# Side-chain replacements in a minibinder against a FAS1-like dehydratase domain

The binder covered an exposed strand of the target, a helical patch on one side of it and a lysine- and arginine-rich surface on the other. The target was a FAS1-like dehydratase domain-containing protein from Bacillaceae, and the binder was a 94-residue minibinder. All structures and binding effects described here were computed, not measured.

Target sequence: MIKAGFITDTVAINVTREHVRKYAEAIGEENPIFHSLEAARNAGYANLVLPATYPTLFWQKIEIPWLKNQSPLIQTEQVFEYLEALVANQTYMCQITVLNVRQKERKLFSKNELRINRDGRTVATSNTTLMLVLE

Starting binder sequence: MDLDDYEWVYVFLFDGNRARIVSAPVSPDATDDEIADALAEVAESDEDRDEIREAYFSGNVVVFPDRSSRTLIAAFRAFSKRSDIKDGKLRAVQ

Modelled complex:
Amino acid sequence: MIKAGFITDTVAINVTREHVRKYAEAIGEENPIFHSLEAARNAGYANLVLPATYPTLFWQKIEIPWLKNQSPLIQTEQVFEYLEALVANQTYMCQITVLNVRQKERKLFSKNELRINRDGRTVATSNTTLMLVLE
Amino acid sequence: MDLDDYEWVYVFLFDGNRARIVSAPVSPDATDDEIADALAEVAESDEDRDEIREAYFSGNVVVFPDRSSRTLIAAFRAFSKRSDIKDGKLRAVQ
């Protein structure tokens, strides 16, 4: 049973420039800060910037035991919030927490927070609400 | 649940440095009110429900004919066209 307060292990995530470029191409992001190191540095970033939806891919790197064999999982909400941009070749400490779970009739809504930290402080969050149909 | 017969609706909401994508599978026959209600099921307050419904009726929406791995990518492409990263922060683009 999914419950508020469930929490994953913390995972170290570091994204290469090549992965940033490929993702930016896939979603049609053309801003040079996603593609050119020179452009990113001229804009004041240490490296290529991760596109805003990139943290969605961090979920694949984090084991979430209570979601295994739960299918289908329907994403009903995604919320992205940035205190600072994420960049390539920077290690981020990432962890997912279940913020709340509610049931409406036969539907269960789990709101989950992916917290992205650098040097002990939160720099971004990517919150996802997953809906499951109960039988 | 047979999701192959459903359309997928995404609405986009921006508030400062915060971006929100709300989505739902809907019948191809669904009325605007039914779609807005499906999207608003995620809401935890009447105020949030009204905000989601207004985003839908104001046209901050894209609709796709089915659920596939390409549908999420297409929704993120639509999000990218409505947003930018400036000074390390996410913001809506007019």
């Amino acid at each position: 049973m999914i419950k508020a307060g469930f929490i994953t292990d913390t995972v170290a995530i570091n994204v290469t420039r090549e992965h940033v470029r490929k993702y930016a191409e896939a979603i049609g992001e053309e801003n040079p800060i996603f593609h050119s190191l020179e452009a990113a540095r001229n804009a004041g970033y240490a490296n290529l910037v991760l596109p805003a939806t990139y943290p969605t891919l961090f979920w694949q790197k984090i084991e979430i035991p209570w979601l295994k064999n739960q299918s289908p999982l329907i994403q009903t909400e995604q919320v992205f919030e940035y205190l600072e941009a994420l960049v390539a070749n920077q290690t981020y400490m990432c962890q997912i927490t279940v913020l709340n779970v509610r049931q409406k009739e036969r539907k269960l809504f789990s709101k989950n927070e992916l917290r992205i930290n650098r040097d002990g402080r939160t720099v971004a969050t990517s919150n996802t609400t997953l809906m499951l149909v109960l039988e | 649940m047979d999701l192959d017969d459903y359309e997928w609706v995404y609405v986009f909401l921006f508030d400062g440095n915060r971006a929100r994508i709300v989505s739902a599978p809907v019948s191809p026959d669904a009325t605007d009110d039914e779609i807005a209600d499906a999207l608003a099921e995620v809401a935890e307050s009447d105020e949030d429900r009204d905000e989601i419904r207004e985003a839908y009726f104001s046209g901050n929406v894209v609709v796709f004919p089915d659920r596939s791995s390409r549908t999420l990518i297409a929704a993120f492409r639509a999000f990218s066209k409505r947003s930018d990263i400036k000074d390390g922060k996410l913001r809506a683009v007019q």

Each design was made from the best design so far and compared with it. All replacements were in the binder.

## Design 1: R20G and F76W

Binder R20 formed a salt bridge with target E77 and lay against V79, while binder F76 rested on target T53, T56 and Q78. Following R20G and F76W, the binder was predicted to bind far less tightly.

Tryptophan kept those neighbours and reached target F80, but glycine gave up the salt bridge. Removing a charged side chain and loosening a strand probably hurt, although tryptophan's bulk may have contributed.

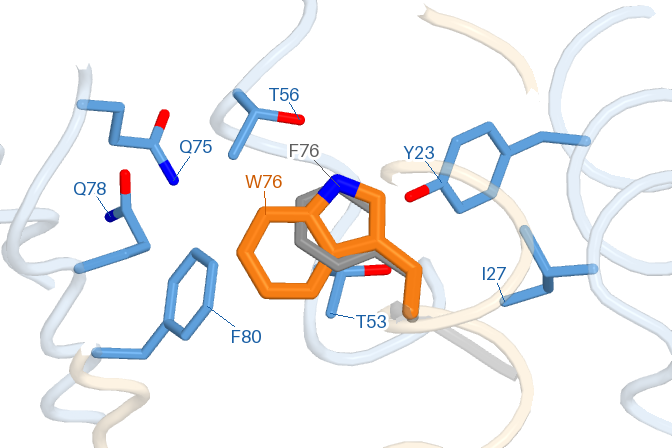
F76W near target T53, T56, Q78 and F80, with the old side chain gray, the new one orange and target residues blue. Dashes in these pictures mark polar contacts in a single prediction; only those that persist from model to model count as bonds in the text.

## Design 2: A19M and E41L

Binder A19 paired its backbone with target F80. E41, in the binder's first helix, formed a salt bridge with target K107, touched F109 and hydrogen-bonded to R102 through its backbone. The variant was predicted to be neither stronger nor weaker, and was set aside.

Methionine preserved the pairing. Leucine lay against target K107 and F109, its backbone now bonding to K104, so nonpolar contact may have offset the lost salt bridge.

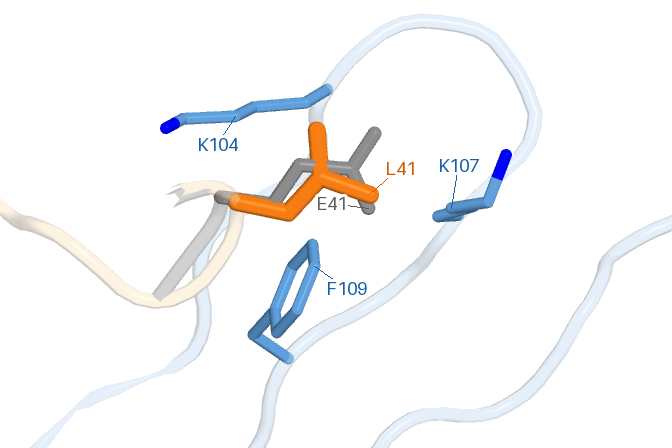
E41L with target K104, K107 and F109.

## Design 3: S69E

S69, in the binder's third helix, had no lasting contact with the target. Predicted binding improved, and S69E was carried forward.

Glutamate made no contact either, so the interface did not explain the gain. It may have steadied the helix.

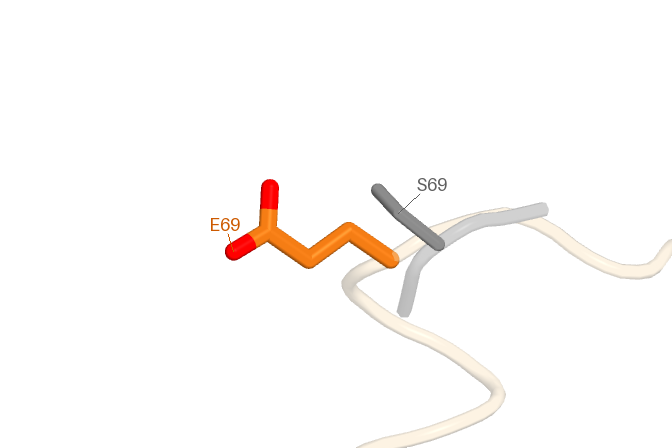
S69E, with no target residue close enough to draw.

## Design 4: S23T, R67D and F79K

Binder S23 hydrogen-bonded to the backbone of target Q75 and T76, R67 grazed target L73 to Q75, and F79 leaned on target T53. With these replacements, the binder was expected to hold the target far less tightly.

Threonine kept the T76 pairing but lost the Q75 bond, and neither aspartate nor lysine engaged the target. Trading an interface ring for a charge was plausibly costly, but no replacement was tested alone.

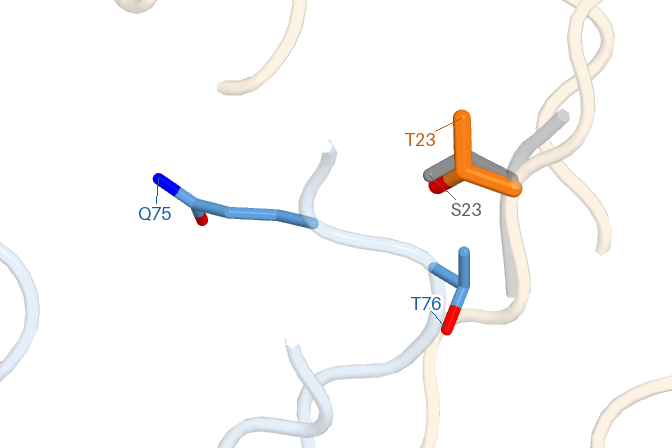
S23T with target Q75 and T76.

## Design 5: D33E and E41D

Binder D33 lay away from the target, whereas E41 engaged target R102, K107 and F109. This variant was the weaker binder in the predictions.

E33 stayed out of contact. D41 formed salt bridges with target K104 and K107 but left F109. Extra charge pairing was evidently insufficient, perhaps because aspartate suits helices poorly.

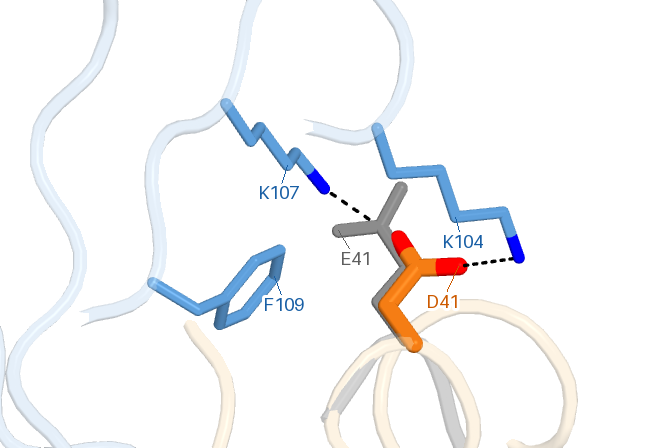
E41D with target K104, K107 and F109.

## Design 6: P25I and R77E

Binder P25 brushed target I74, while R77 lay against target I27 and hydrogen-bonded to the A26 backbone. Modelled binding was impaired.

Isoleucine still only brushed I74. Glutamate kept the I27 contact but could not donate a hydrogen bond to a backbone carbonyl, a possible reason for the decline.

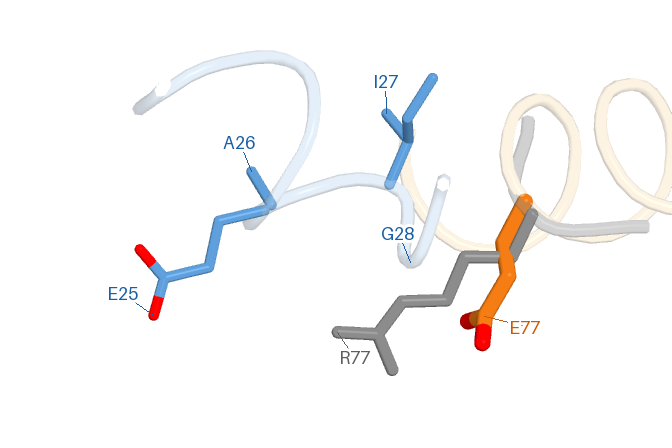
R77E with target E25, A26, I27 and G28.

## Design 7: A19H and A74E

Binder A19 paired with the backbone of target F80, and A74 made no contact. Following A19H and A74E, the binder was predicted to bind more tightly, and both were kept.

Histidine retained the pairing, and glutamate stayed clear of the target. Elsewhere, binder F79 and L90 gained contact with target F80, and binder K89 bonded to the target L83 backbone. The benefit may have been indirect, and neither replacement could be credited alone.

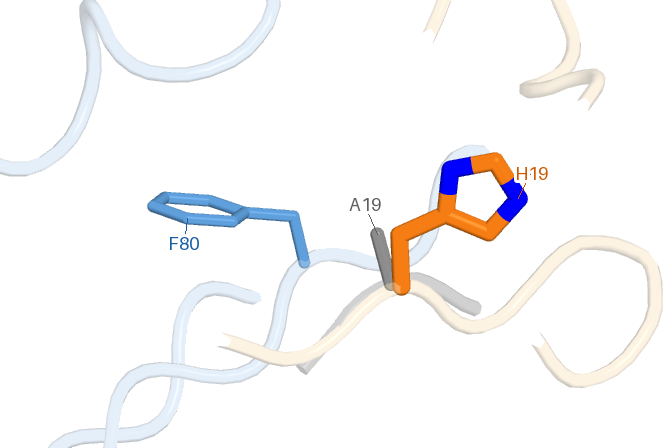
A19H with target F80.

## Design 8: I85W

Binder I85, in the fourth strand, sat against target F34 and A52. The I85W variant was computed to be the weaker binder.

Tryptophan spread across target I33, F34, V49, Y82 and A85. However, binder G88 lost its hydrogen bond to target Y45, and binder F79 left target F80. In these surroundings, fitting the large ring may have cost more than it returned.

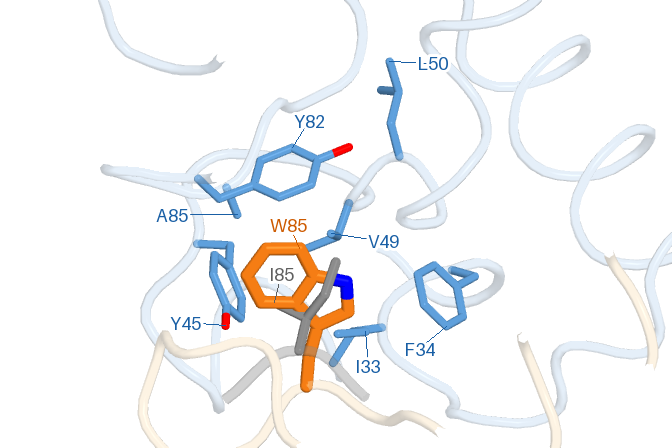
I85W with target I33, F34, V49, Y82 and A85.

## Design 9: I21T, F76I and G88D

Binder I21 paired with the backbone of target Q78, F76 touched target I27, T53, T56 and Q78, and G88 hydrogen-bonded to target Y45 and A85. Predicted binding was severely impaired.

The binder settled in a different position. Threonine kept the pairing, but isoleucine no longer reached T56 or Q78, and aspartate exchanged glycine's bonds for one to target N31. Both the missing ring and a less flexible loop could have mattered.

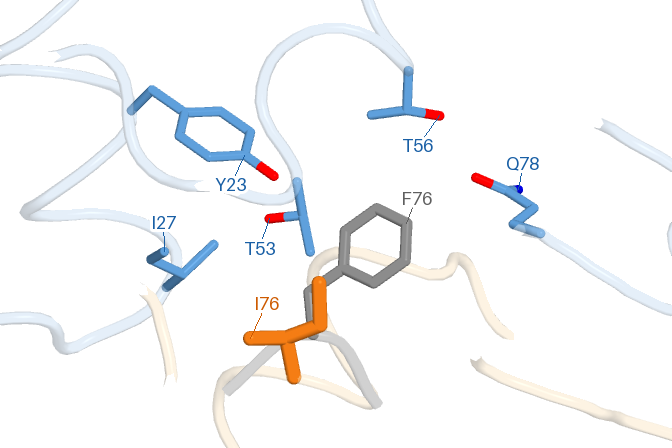
F76I with target I27, T53, T56 and Q78.

## Design 10: P25I, R67K and R77H

Binder P25 and R67 skimmed the target around I74, and R77 contacted target A26 and I27. After these replacements, the binder was expected to bind much less tightly.

Isoleucine now rested on I74, lysine lost touch, and histidine met I27 and G28 without bonding to A26. That bond also vanished in design 6, but both designs contained P25I, so the cause remained unresolved.

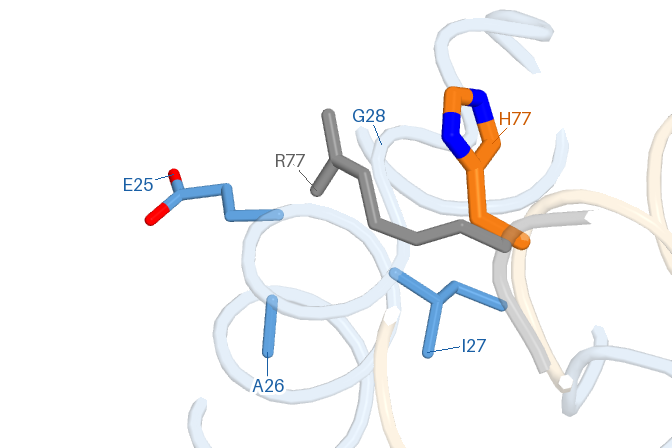
R77H with target A26, I27 and G28.

## Design 11: E41D and I85W

Binder E41 engaged target R102, K107 and F109, and I85 touched target F34 and A52. The combined variant was predicted to be the weaker binder.

Aspartate bridged to target K104 and K107 while retaining F109, and tryptophan covered the same patch as before. Binder G88 lost its backbone bond to target A85. Tryptophan alone could have accounted for the decline.

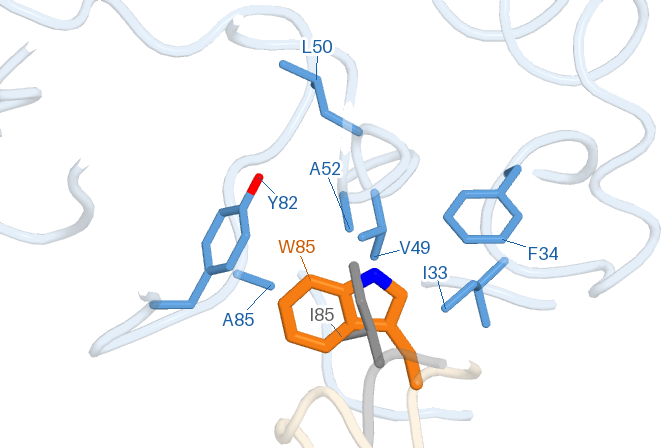
I85W with target I33, F34, V49, Y82 and A85.

## Design 12: E41V

Binder E41 again started with its salt bridge to target K107 and its contacts with R102 and F109. Computed binding was greatly impaired.

Valine kept the R102 and F109 contacts but lost K107, while nearby binder V42 and E44 also shed contacts. Since leucine had been tolerated alongside A19M, charge loss was probably not the whole explanation. Valine is shorter and branches close to the backbone, which may have unsettled the helix.

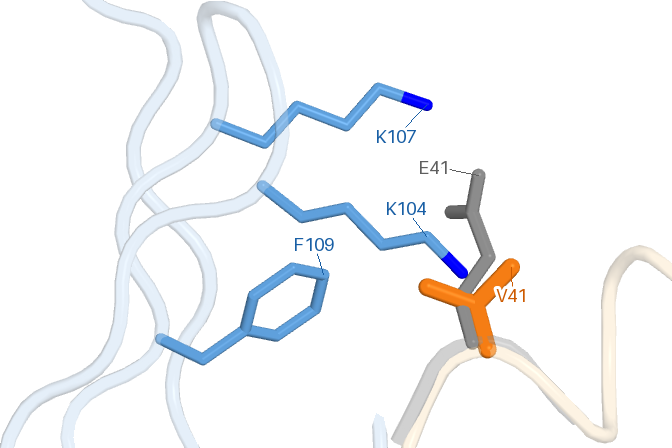
E41V with target K104, K107 and F109.

## Design 13: S27D

Binder S27 occupied a loop outside the interface. Following S27D, the binder was predicted to bind about as tightly as the best design so far, which stayed in place.

Aspartate likewise found no partner, consistent with the lack of effect.

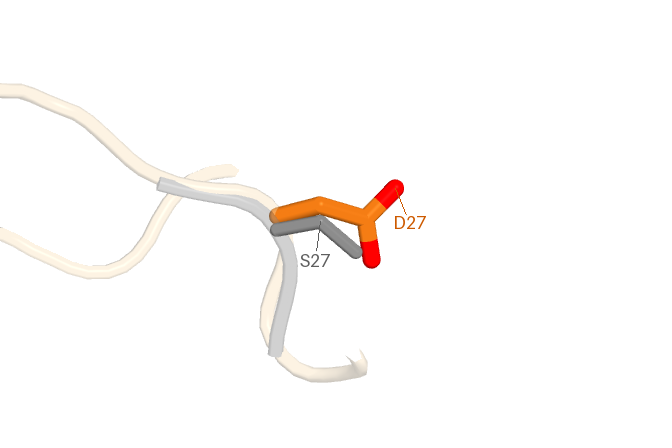
S27D, with no target residue within drawing range.

## Design 14: S83L, I85W and A92P

Binder S83 grazed target E29, I85 touched target F34 and A52, and A92 made no contact. This variant was predicted to be the stronger binder, and all three replacements were kept.

Tryptophan again covered target I33, F34, V49, Y82 and A85, even as binder G88 lost its bonds to the target. Leucine only brushed target A52, and proline touched nothing on the target. Because I85W alone had lowered predicted binding, one or both companions probably made the difference, perhaps by shaping the binder around the ring.

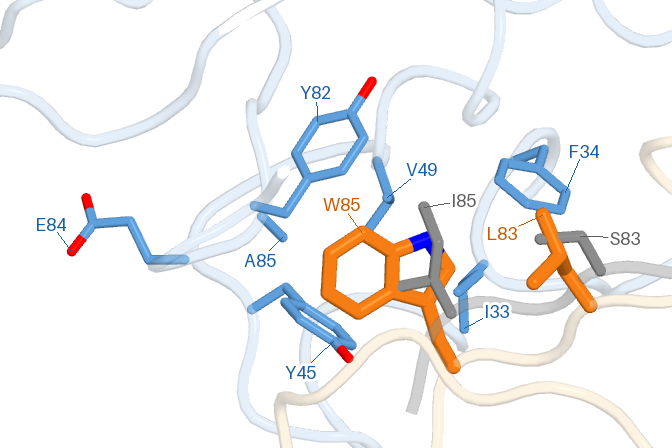
I85W and S83L with target I33, F34, V49, Y82 and A85.

## Design 15: L90K

L90, in the binder's fifth strand, lay against target Y82. Predicted binding was impaired.

Lysine touched target A52 instead, and binder F79, S80 and D84 lost contacts. A charged side chain probably suited this nonpolar patch less well than leucine.

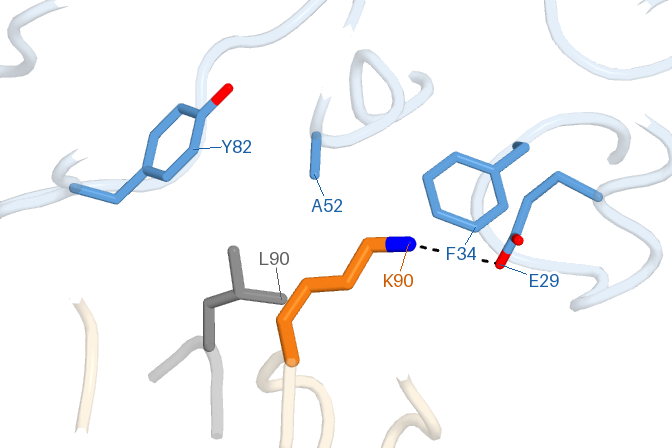
L90K with target E29, F34, A52 and Y82.

## Design 16: D2N

Binder D2, near the chain's start, did not engage the target. With D2N, the binder was expected to bind about as tightly, and the replacement was not kept.

Asparagine also stayed clear, so removing this charge seemed to matter little.

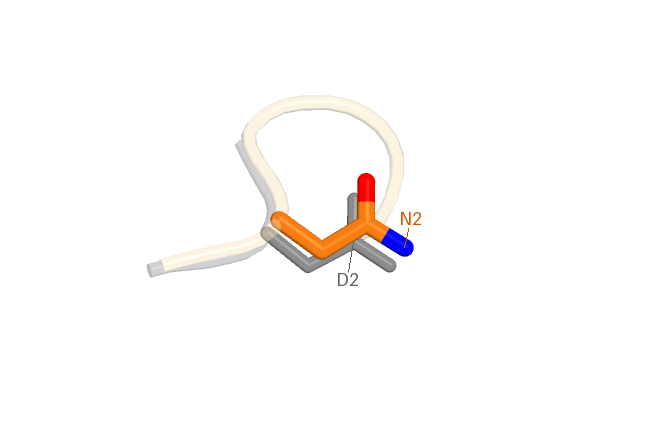
D2N, with no target residue near enough to show.

## Design 17: Y6K

Binder Y6 sat in a loop without a target partner. The Y6K variant was computed to be neither stronger nor weaker, and was set aside.

Lysine made no contact either, which probably explained the tolerance.

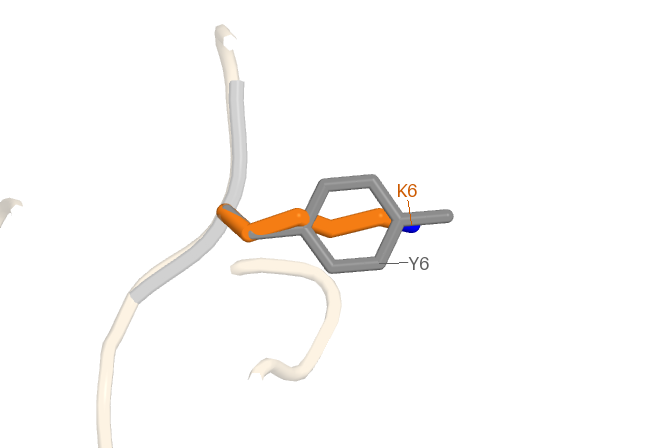
Y6K, with no target residue close enough to draw.

## What this target wants from a binder

Design 14 was the best overall, carrying A19H, S69E, A74E, S83L, I85W and A92P. It was predicted to bind far better than the starting binder, with a confidently modelled interface.

Final binder sequence: MDLDDYEWVYVFLFDGNRHRIVSAPVSPDATDDEIADALAEVAESDEDRDEIREAYFSGNVVVFPDRSERTLIEAFRAFSKRLDWKDGKLRPVQ

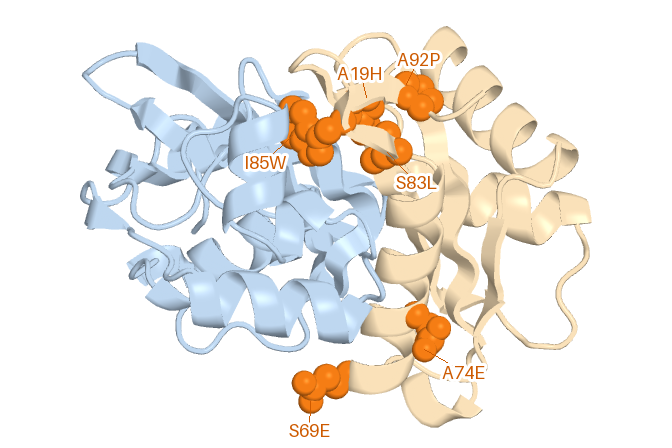
The final complex, with the target pale blue, the binder pale orange and side chains differing from the start as orange spheres.

The predictions favored a binder strand whose positions 19, 21 and 23 paired with the backbone of target F80, Q78 and T76, with binder R20 bridging to target E77. Facing the target's basic surface, the preferred designs kept glutamates at binder positions 41 and 44, with V42 against target T76 and T129. Leucine appeared tolerable at 41, whereas designs with valine or aspartate there fared worse.

On the other side, the predictions favored keeping binder F76 and F79 against target T53, a long hydrogen-bond donor at binder 77 near target I27, and a nonpolar residue at binder 90 against target Y82. Much of this evidence came from combined replacements. Tryptophan at binder 85 was favored only alongside S83L and A92P, and glutamate at 69 helped without touching the target.

The predictions argued against putting charges on the nonpolar contacts, stripping the side chain from binder position 20, or assuming that a broader contact alone would strengthen binding.